The target is CyaY, an iron-sulfur cluster assembly protein from Burkholderiales: MPAQTAPTPMSDAEFHAVTARVLASVEGAVDRWLQDDVIDIDTQRTGGLLELGFPNGSKIVLNTQPPLHELWMAARSGGFHFKHARGRWLDRDEREFFEMLSRCASEQAGVALRFDAPD

The starting design is an 84-residue minibinder: DEDEDEELEDELLEYLIKIMKIAAKLQENGEELSIEERKEAIERFKKLLPPAKKKFGPKAEEYVEYLEFLEEIYEEEVEEAENQ

This is the structural model for those sequences.
């Protein structure tokens, strides 16, 4: 029985704007943790791709997929793809992007980290 | 054995990052790239994906399936551009 929320249609321009805010929010969280001496995570941004480098040498990569209107995460624990539905980015199991990113980043950082959705 | 699995996971992610950076260039700045530049990027994509599939197949199945789909899309986009 499907329990998934149907994706919300977006124009390409809306997709780019929404995902740009998502990636900027992730960058902002990392910058705050550096300022607060919590952890030094390296970031490298190339358009719709954001690479996070962790102190132990592992990485997480976030990537927008405009042809699919999807947001993709590749992390040590696996690959996840998310569709936009009513202001949220949800995978096939209805798990939210920022919750999954927080889990994966905490595991790879060795400390608890929390990413929050942008307003 | 677990140490070997962890090494393969790190190698997989590093390899996927190379491929995903190619895809990002095609997606972000495709209009700025000439047809020749896009073909070169797709050729690099095609060279990197089969070794990832071969070496990491079961561990990387979900990643590889999505990257194969993206490759197909980009090839179609270049073919359409050449026919116009």
């Amino acid at each position: 029985m499907p329990a998934q929320t149907a994706p919300t249609p977006m124009s390409d321009a809306e997709f780019h704007a929404v995902t740009a805010r998502v990636l900027a929010s992730v960058e902002g969280a990392v910058d705050r943790w550096l300022q607060d001496d919590v952890i030094d995570i390296d970031t490298q941004r190339t358009g719709g791709l954001l690479e996070l480098g962790f102190p132990n040498g592992s990485k997480i990569v976030l990537n927008t997929q405009p042809p699919l209107h999807e947001l993709w995460m590749a992390a040590r624990s696996g690959g996840f793809h998310f569709k936009h539905a009513r202001g949220r980015w949800l995978d096939r199991d209805e798990r939210e992007f920022f919750e999954m990113l927080s889990r994966c980043a905490s595991e790879q950082a060795g400390v608890a980290l929390r990413f929050d959705a942008p307003d | 054995d677990e140490d070997e699995d962890e090494e393969l996971e790190d190698e997989l992610l590093e390899y996927l990052i190379k491929i995903m950076k190619i895809a990002a260039k095609l997606q972000e700045n495709g209009e700025e790239l000439s047809i020749e530049e896009r073909k070169e990027a797709i050729e690099r994509f095609k060279k990197l994906l089969p070794p990832a599939k071969k070496k990491f197949g079961p561990k990387a199945e979900e990643y590889v399936e999505y990257l194969e789909f993206l490759e197909e899309i980009y090839e179609e986009e270049v073919e359409e551009a050449e026919n116009q």

The site is a face of the target's β-sheet and the loops and short helix beside it. Binder helix 1 runs from the target's R76, across K59, V61 and N63, to Q65 and G47. Helix 3 lies alongside, by the target's W72, H81, P67 and L68.

All structures and binding outcomes here are computed, and none is measured. Each step changes the binder and compares the result with the reference, the best design so far.

## Step 1: E28L and E62L

In helix 1, E28 rests against the target's G47 and hydrogen-bonds to its backbone. In helix 3, E62 only grazes the target's G79 and H81. With leucine at both positions, predicted affinity decreases.

No reliable pose emerges to explain why. Leucine's side chain cannot hydrogen-bond, so losing the link to G47 is one possibility.

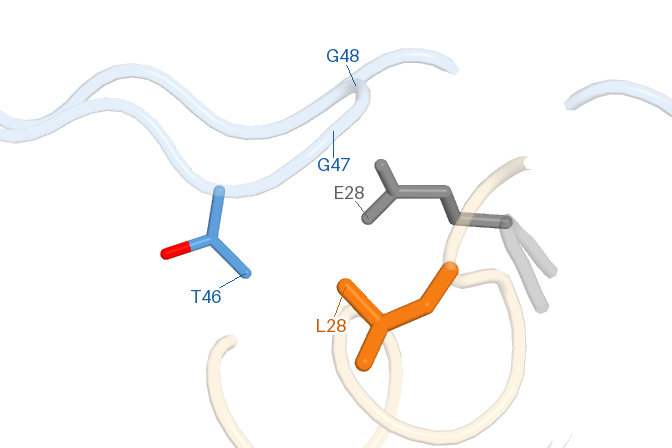
E28L beside the target's T46, G47 and G48, with the old side chain gray, the new one orange and target residues blue. In every panel, a dashed line is a polar contact in that particular model; some don't hold up in repeat predictions, and the text doesn't count them.

## Step 2: M20Q and Y74T

M20 sits mid-interface on the target's V61, N63 and W72, while Y74 brushes the target's Q65. This variant is a poorer predicted binder.

Its placement is again uncertain. A polar amide probably suits the greasy V61 and W72 less than methionine does, though Y74T may contribute.

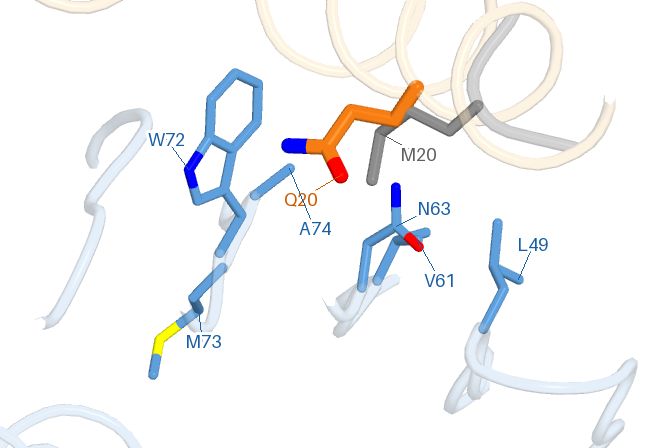
M20Q with the target's V61, N63 and W72.

## Step 3: D10Y and M20Y

D10 forms a salt bridge with the target's R76, and M20 covers the same central patch. Two tyrosines here are predicted to weaken binding.

There is no dependable pose to inspect. Removing the charge pair could be costly, as could burying a hydroxyl at position 20.

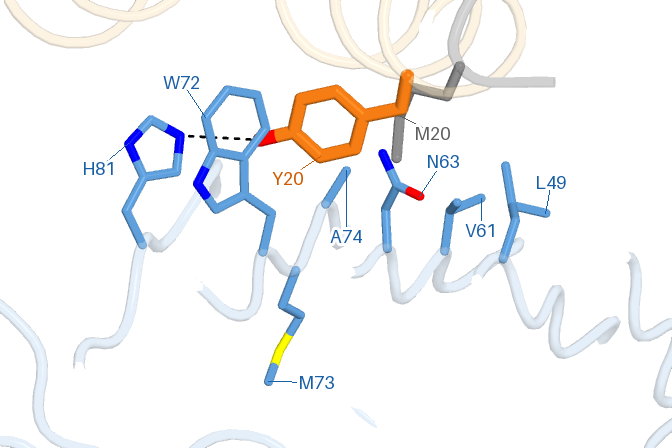
M20Y with the target's V61, N63, W72 and A74.

## Step 4: E62D and Y66M

Both changes are in helix 3, where E62 makes only glancing contact and Y66 leans on the target's H81. Predicted affinity is about the same, and the starting design remains the reference.

D62 stays peripheral, while M66 reaches the target's W72 and G79. The binder's E6 gains a salt bridge to the target's R76, but its Y63 leaves W72. The gains and losses may simply cancel.

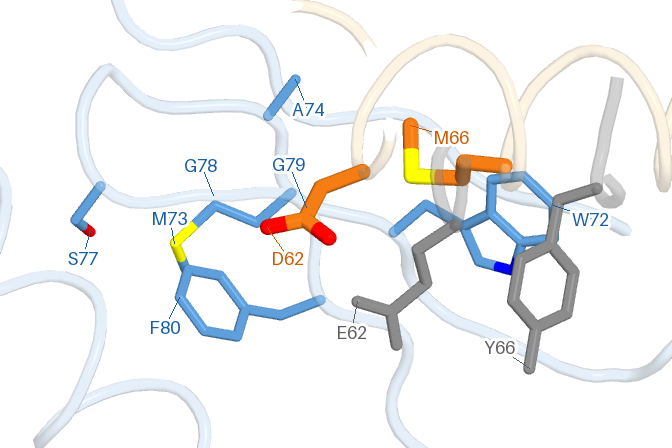
Y66M and E62D near the target's W72, G78 and G79.

## Step 5: Q27N and Y63M

Q27 hydrogen-bonds to the target's Q65 and touches P66. Y63 lies against the target's W72 and G79, with a hydrogen bond to the G79 backbone. The result is a far better predicted binder and becomes the reference.

The pose shifts. N27 keeps glutamine's contacts and adds a hydrogen bond to the target's T64 backbone, while M63 settles on W72, G79 and F80. The binder's L16 now meets the target's A74, and the M20 backbone bonds to the target's N63. A shorter amide and a flexible hydrophobic side chain may let the helices seat better, though their effects cannot be separated.

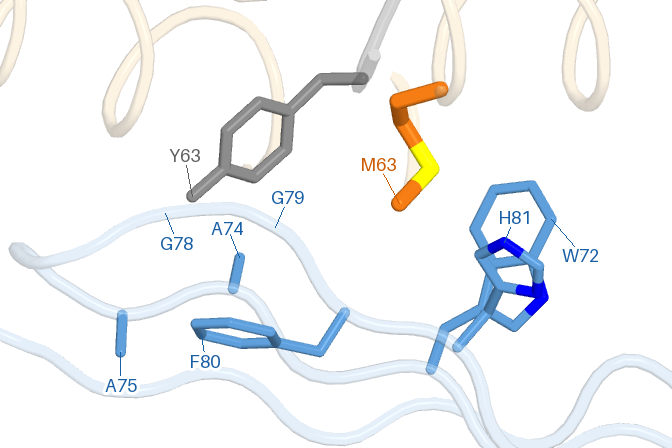
Y63M with the target's W72, G79 and F80.

## Step 6: M20F and A23S

M20 now contacts the target's V61, N63, W72 and A74, and A23 skims N63 and Q65. Predicted affinity increases, so both changes are carried forward.

F20 keeps methionine's contacts and extends to the target's M73, while S23 hydrogen-bonds to Q65. Phenylalanine plausibly fills the patch without the polar group that glutamine or tyrosine brings, although those were tried on an earlier reference.

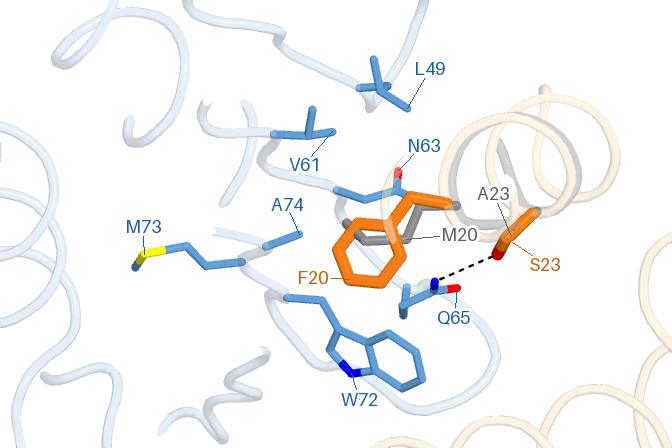
M20F and A23S with the target's V61, N63, Q65 and W72.

## Step 7: N27H and L70Y

N27 bonds to the target's Q65 and T64 backbone, and L70 nestles against the target's P67, L68 and W72. Together these changes are predicted to weaken binding sharply.

H27 keeps the Q65 bond but loses the one to T64. Y70 also bonds to Q65, yet leaves L68 and W72. The rings may be too bulky here, and a new hydrogen bond does not appear to repay the lost packing.

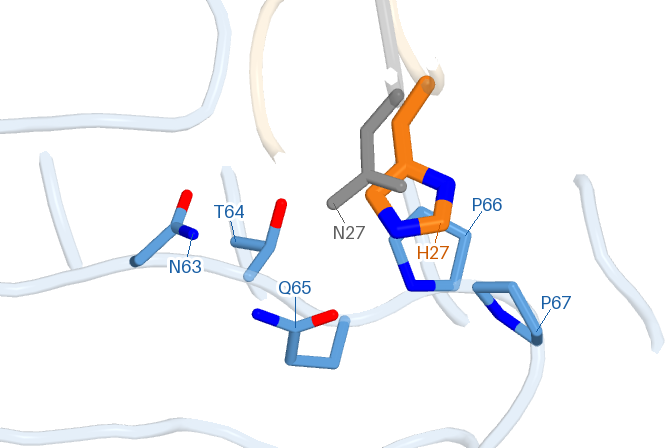
N27H with the target's T64, Q65, P66 and P67.

## Step 8: E9S and F20M

E9 is just within reach of the target's R76, and F20 fills the central patch. The changed design is a poorer predicted binder.

S9 makes no lasting contact, and M20 holds the target's V61 and A74 but lets go of W72 and M73. Since E9 contributed little contact, this suggests the ring at position 20 matters, without quite isolating it.

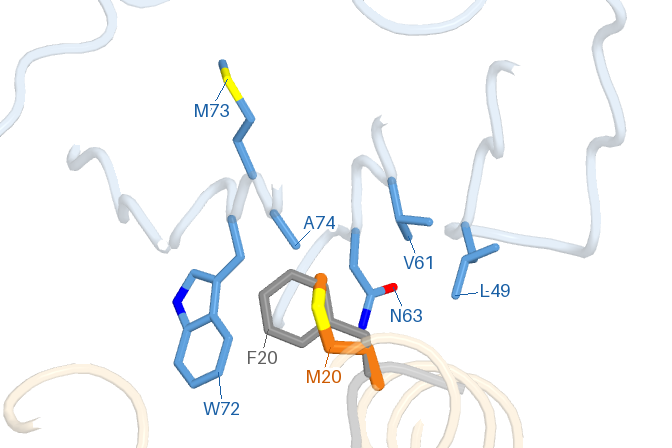
F20M with the target's V61, W72, M73 and A74.

## Step 9: E9Q and N27L

E9 sits at the edge of the target's R76, while N27 hydrogen-bonds to the target's T64 and Q65. Predicted affinity decreases steeply.

Q9 gains contact with R76, but L27 only skims its neighbours, and the F20 backbone loses its bond to the target's N63. Leucine is about asparagine's size, so the missing polar group is the likelier problem.

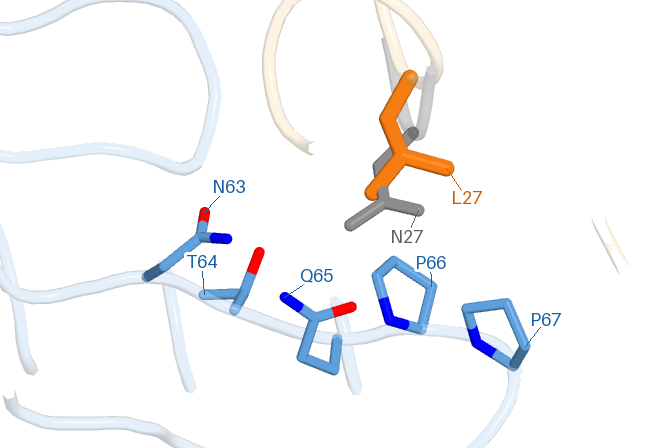
N27L with the target's T64, Q65 and P66.

## Step 10: L16M and E62P

L16 rests on the target's A74. In the current pose, E62 hydrogen-bonds to the target's H81 and forms a salt bridge with R92. This pair yields a much poorer predicted binder.

The pose moves, P62 loses touch with the target, and M16 hardly reaches A74. The binder's M63 also leaves the target's W72. Proline removes the charge and lacks a backbone NH, so it may disturb helix 3 as well.

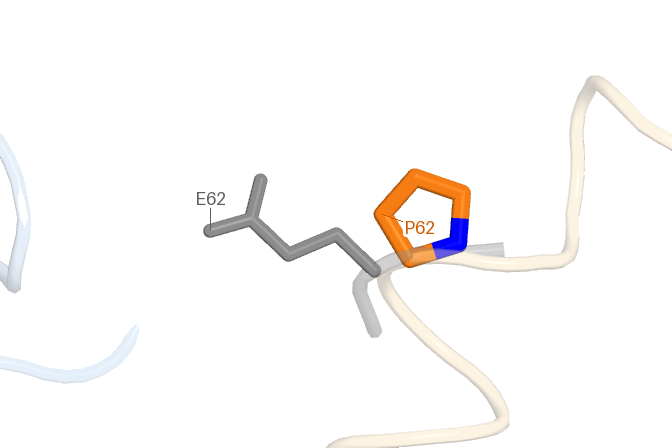
E62P, with the old binder laid onto the new pose.

## Step 11: E9L and L70Q

E9 grazes the target's R76, and L70 covers the target's P67, L68 and W72. The changes are predicted to weaken binding greatly.

L9 is as marginal as the glutamate was, but Q70 has no stable contact. As with tyrosine, moving position 70 off this nonpolar surface probably costs useful packing.

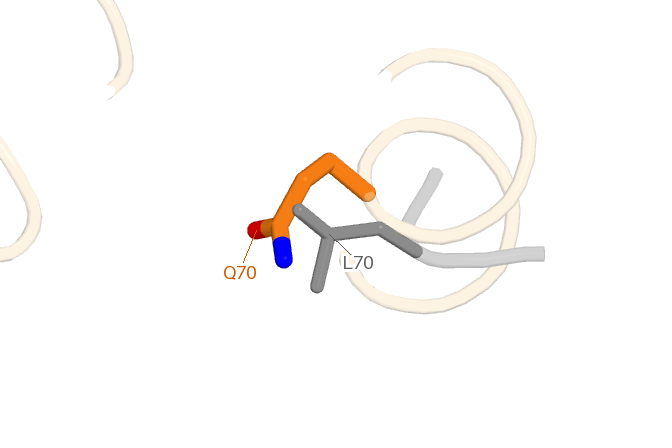
L70Q, with the old binder superposed on the new pose.

## Step 12: N27R and F69N

N27 supplies its hydrogen bonds to the target's T64 and Q65, and F69 lies on the target's L68. Predicted affinity decreases by a wide margin.

R27 touches the target's P66 and P67 but makes neither bond, and N69 loses contact. Arginine is probably too long to replace asparagine, while an amide makes a poor partner for leucine. Either could explain the drop.

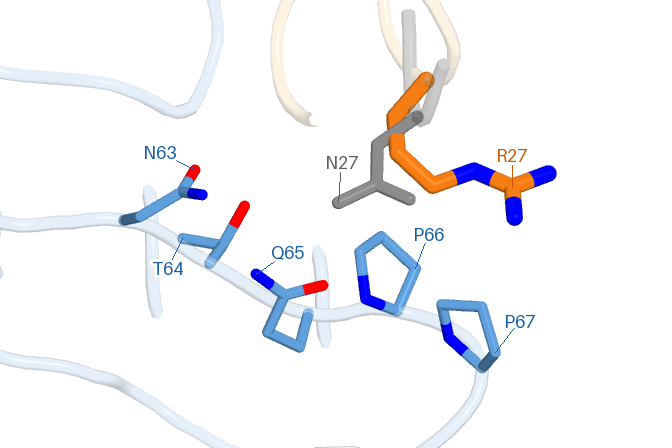
N27R with the target's T64, Q65, P66 and P67.

## Step 13: L13V and A24N

L13 contacts the target's A74, A75 and R76, and A24 touches the target's L49. This design is a better predicted binder and takes over as the reference.

V13 sits against the target's K59 and A75. N24 keeps L49 and adds hydrogen bonds to the target backbone at T46 and G48. The binder's E6 forms a salt bridge with R76, though L16 and F20 give up some contact. Gripping the glycine loop is a plausible source of the gain, and the smaller valine may help too.

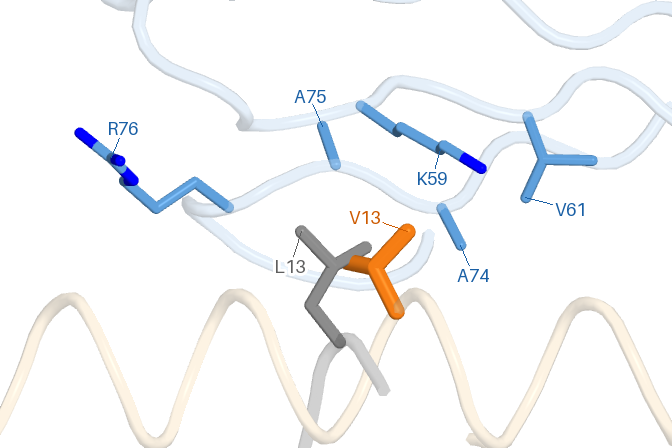
L13V with the target's K59, A74, A75 and R76.

## Step 14: L12R and L16M

L12 has no regular partner on the target, and L16 now only brushes the target's A74. Predicted affinity is essentially unchanged, so neither change is kept.

R12 bonds to the target backbone at A75 and R76, and M16 packs against A74. The contacts do not explain why this brings no gain. That L16M is tolerated here does point to proline as the trouble in step 10.

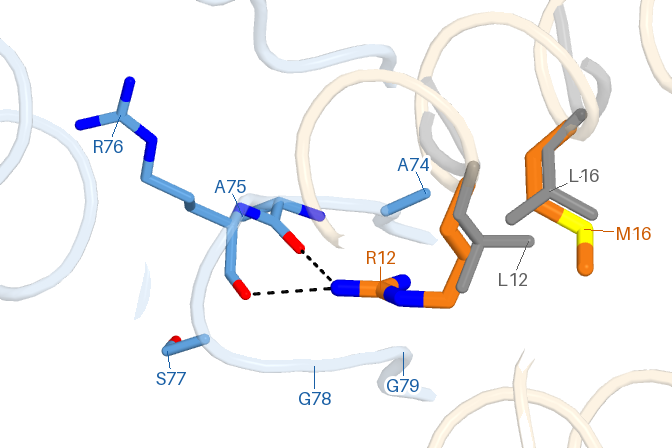
L12R and L16M with the target's A74, A75, R76 and G78.

## Step 15: K21R and L67M

K21 lies across the target's L49 and pairs with E51, while L67 touches the target's W72. The variant is a far poorer predicted binder.

R21 keeps the salt bridge and M67 keeps W72. However, both R21 and the binder's N24 lose L49, and N27 loses the target's Q65 and P66. Even these conservative changes seem able to loosen this end of helix 1.

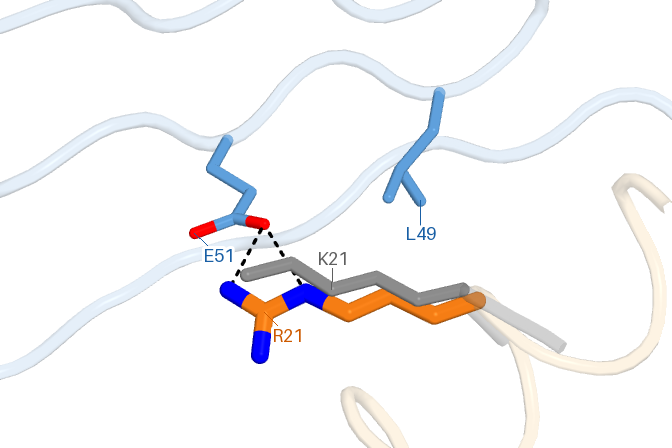
K21R with the target's L49 and E51.

## Step 16: E62D and Y66A

E62 pairs with the target's R92, and Y66 covers the target's W72 and H81. Predicted affinity decreases markedly.

The binder shifts. D62 trades R92 for a bond to the target's G79 backbone, A66 scarcely reaches W72, and S23 and N24 rearrange their hydrogen bonds. E62D was tolerated alongside Y66M, which suggests position 66 needs bulk, though that earlier reference had no R92 bridge to lose.

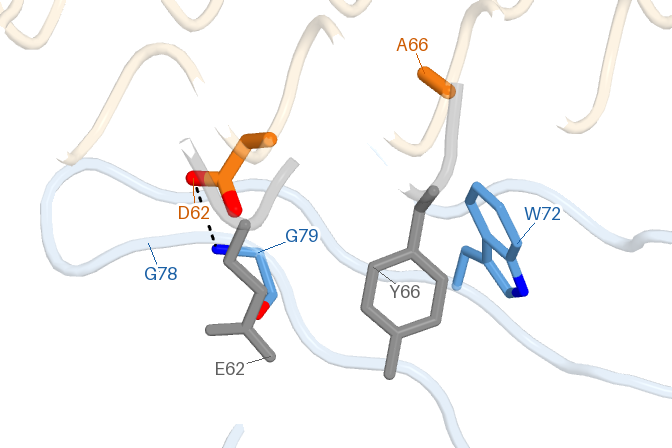
Y66A and E62D near the target's W72, G78 and G79, with the old binder laid onto the new pose.

## Step 17: I73R and Y74I

I73 packs against the target's L68, and Y74 lightly touches the target's Q65 and P67. These changes are predicted to weaken binding substantially.

Neither new residue holds a contact. The binder's L70 also loses the target's P67, and S23 loses Q65. A charged arginine is probably a poor substitute for isoleucine against L68.

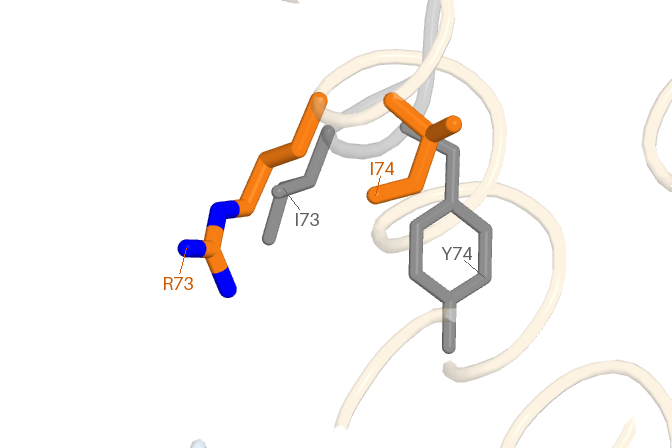
I73R and Y74I, with the old binder overlaid on the new pose.

## The resulting design

The best design comes from step 13 and carries L13V, M20F, A23S, A24N, Q27N and Y63M. It is a far better predicted binder than the start, with a confidently modelled interface.

Its sequence is: DEDEDEELEDELVEYLIKIFKISNKLNENGEELSIEERKEAIERFKKLLPPAKKKFGPKAEEMVEYLEFLEEIYEEEVEEAENQ

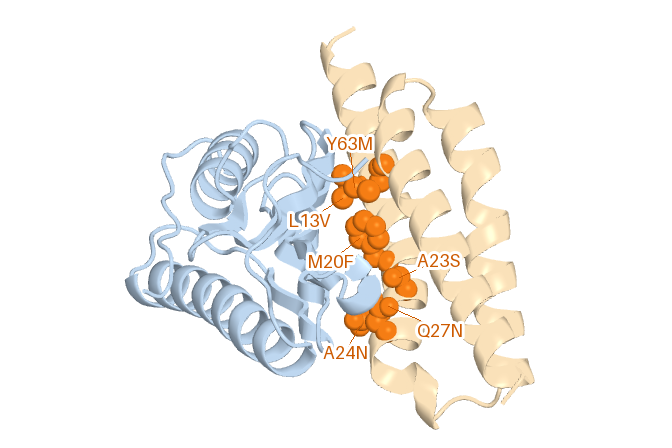
The whole complex, with the target pale blue, the binder pale orange and side chains that differ from the start as orange spheres.

## What this target wants

The predictions favor a hydrophobic centre. On helix 1, that means phenylalanine at 20 over the target's V61 and W72, with I17 and V13 nearby. On helix 3, M63, a bulky residue at 66, L67 and L70 gather around W72, while F69 and I73 cover the target's L68.

Toward the end of helix 1, they favor short hydrogen-bonding side chains: S23 and N27 for the target's Q65, and N24 for the backbone at T46 and G48. Complementary charges line the edges, with the binder's E6 and D10 meeting R76, E14 meeting K59, K21 meeting E51 and E62 meeting R92.

The predictions argue against polar groups at 20, 69, 70 and 73, bulky or nonpolar replacements for N27, proline at 62, alanine at 66, and K21R together with L67M. Because every step paired its changes, these single-position preferences remain inferences.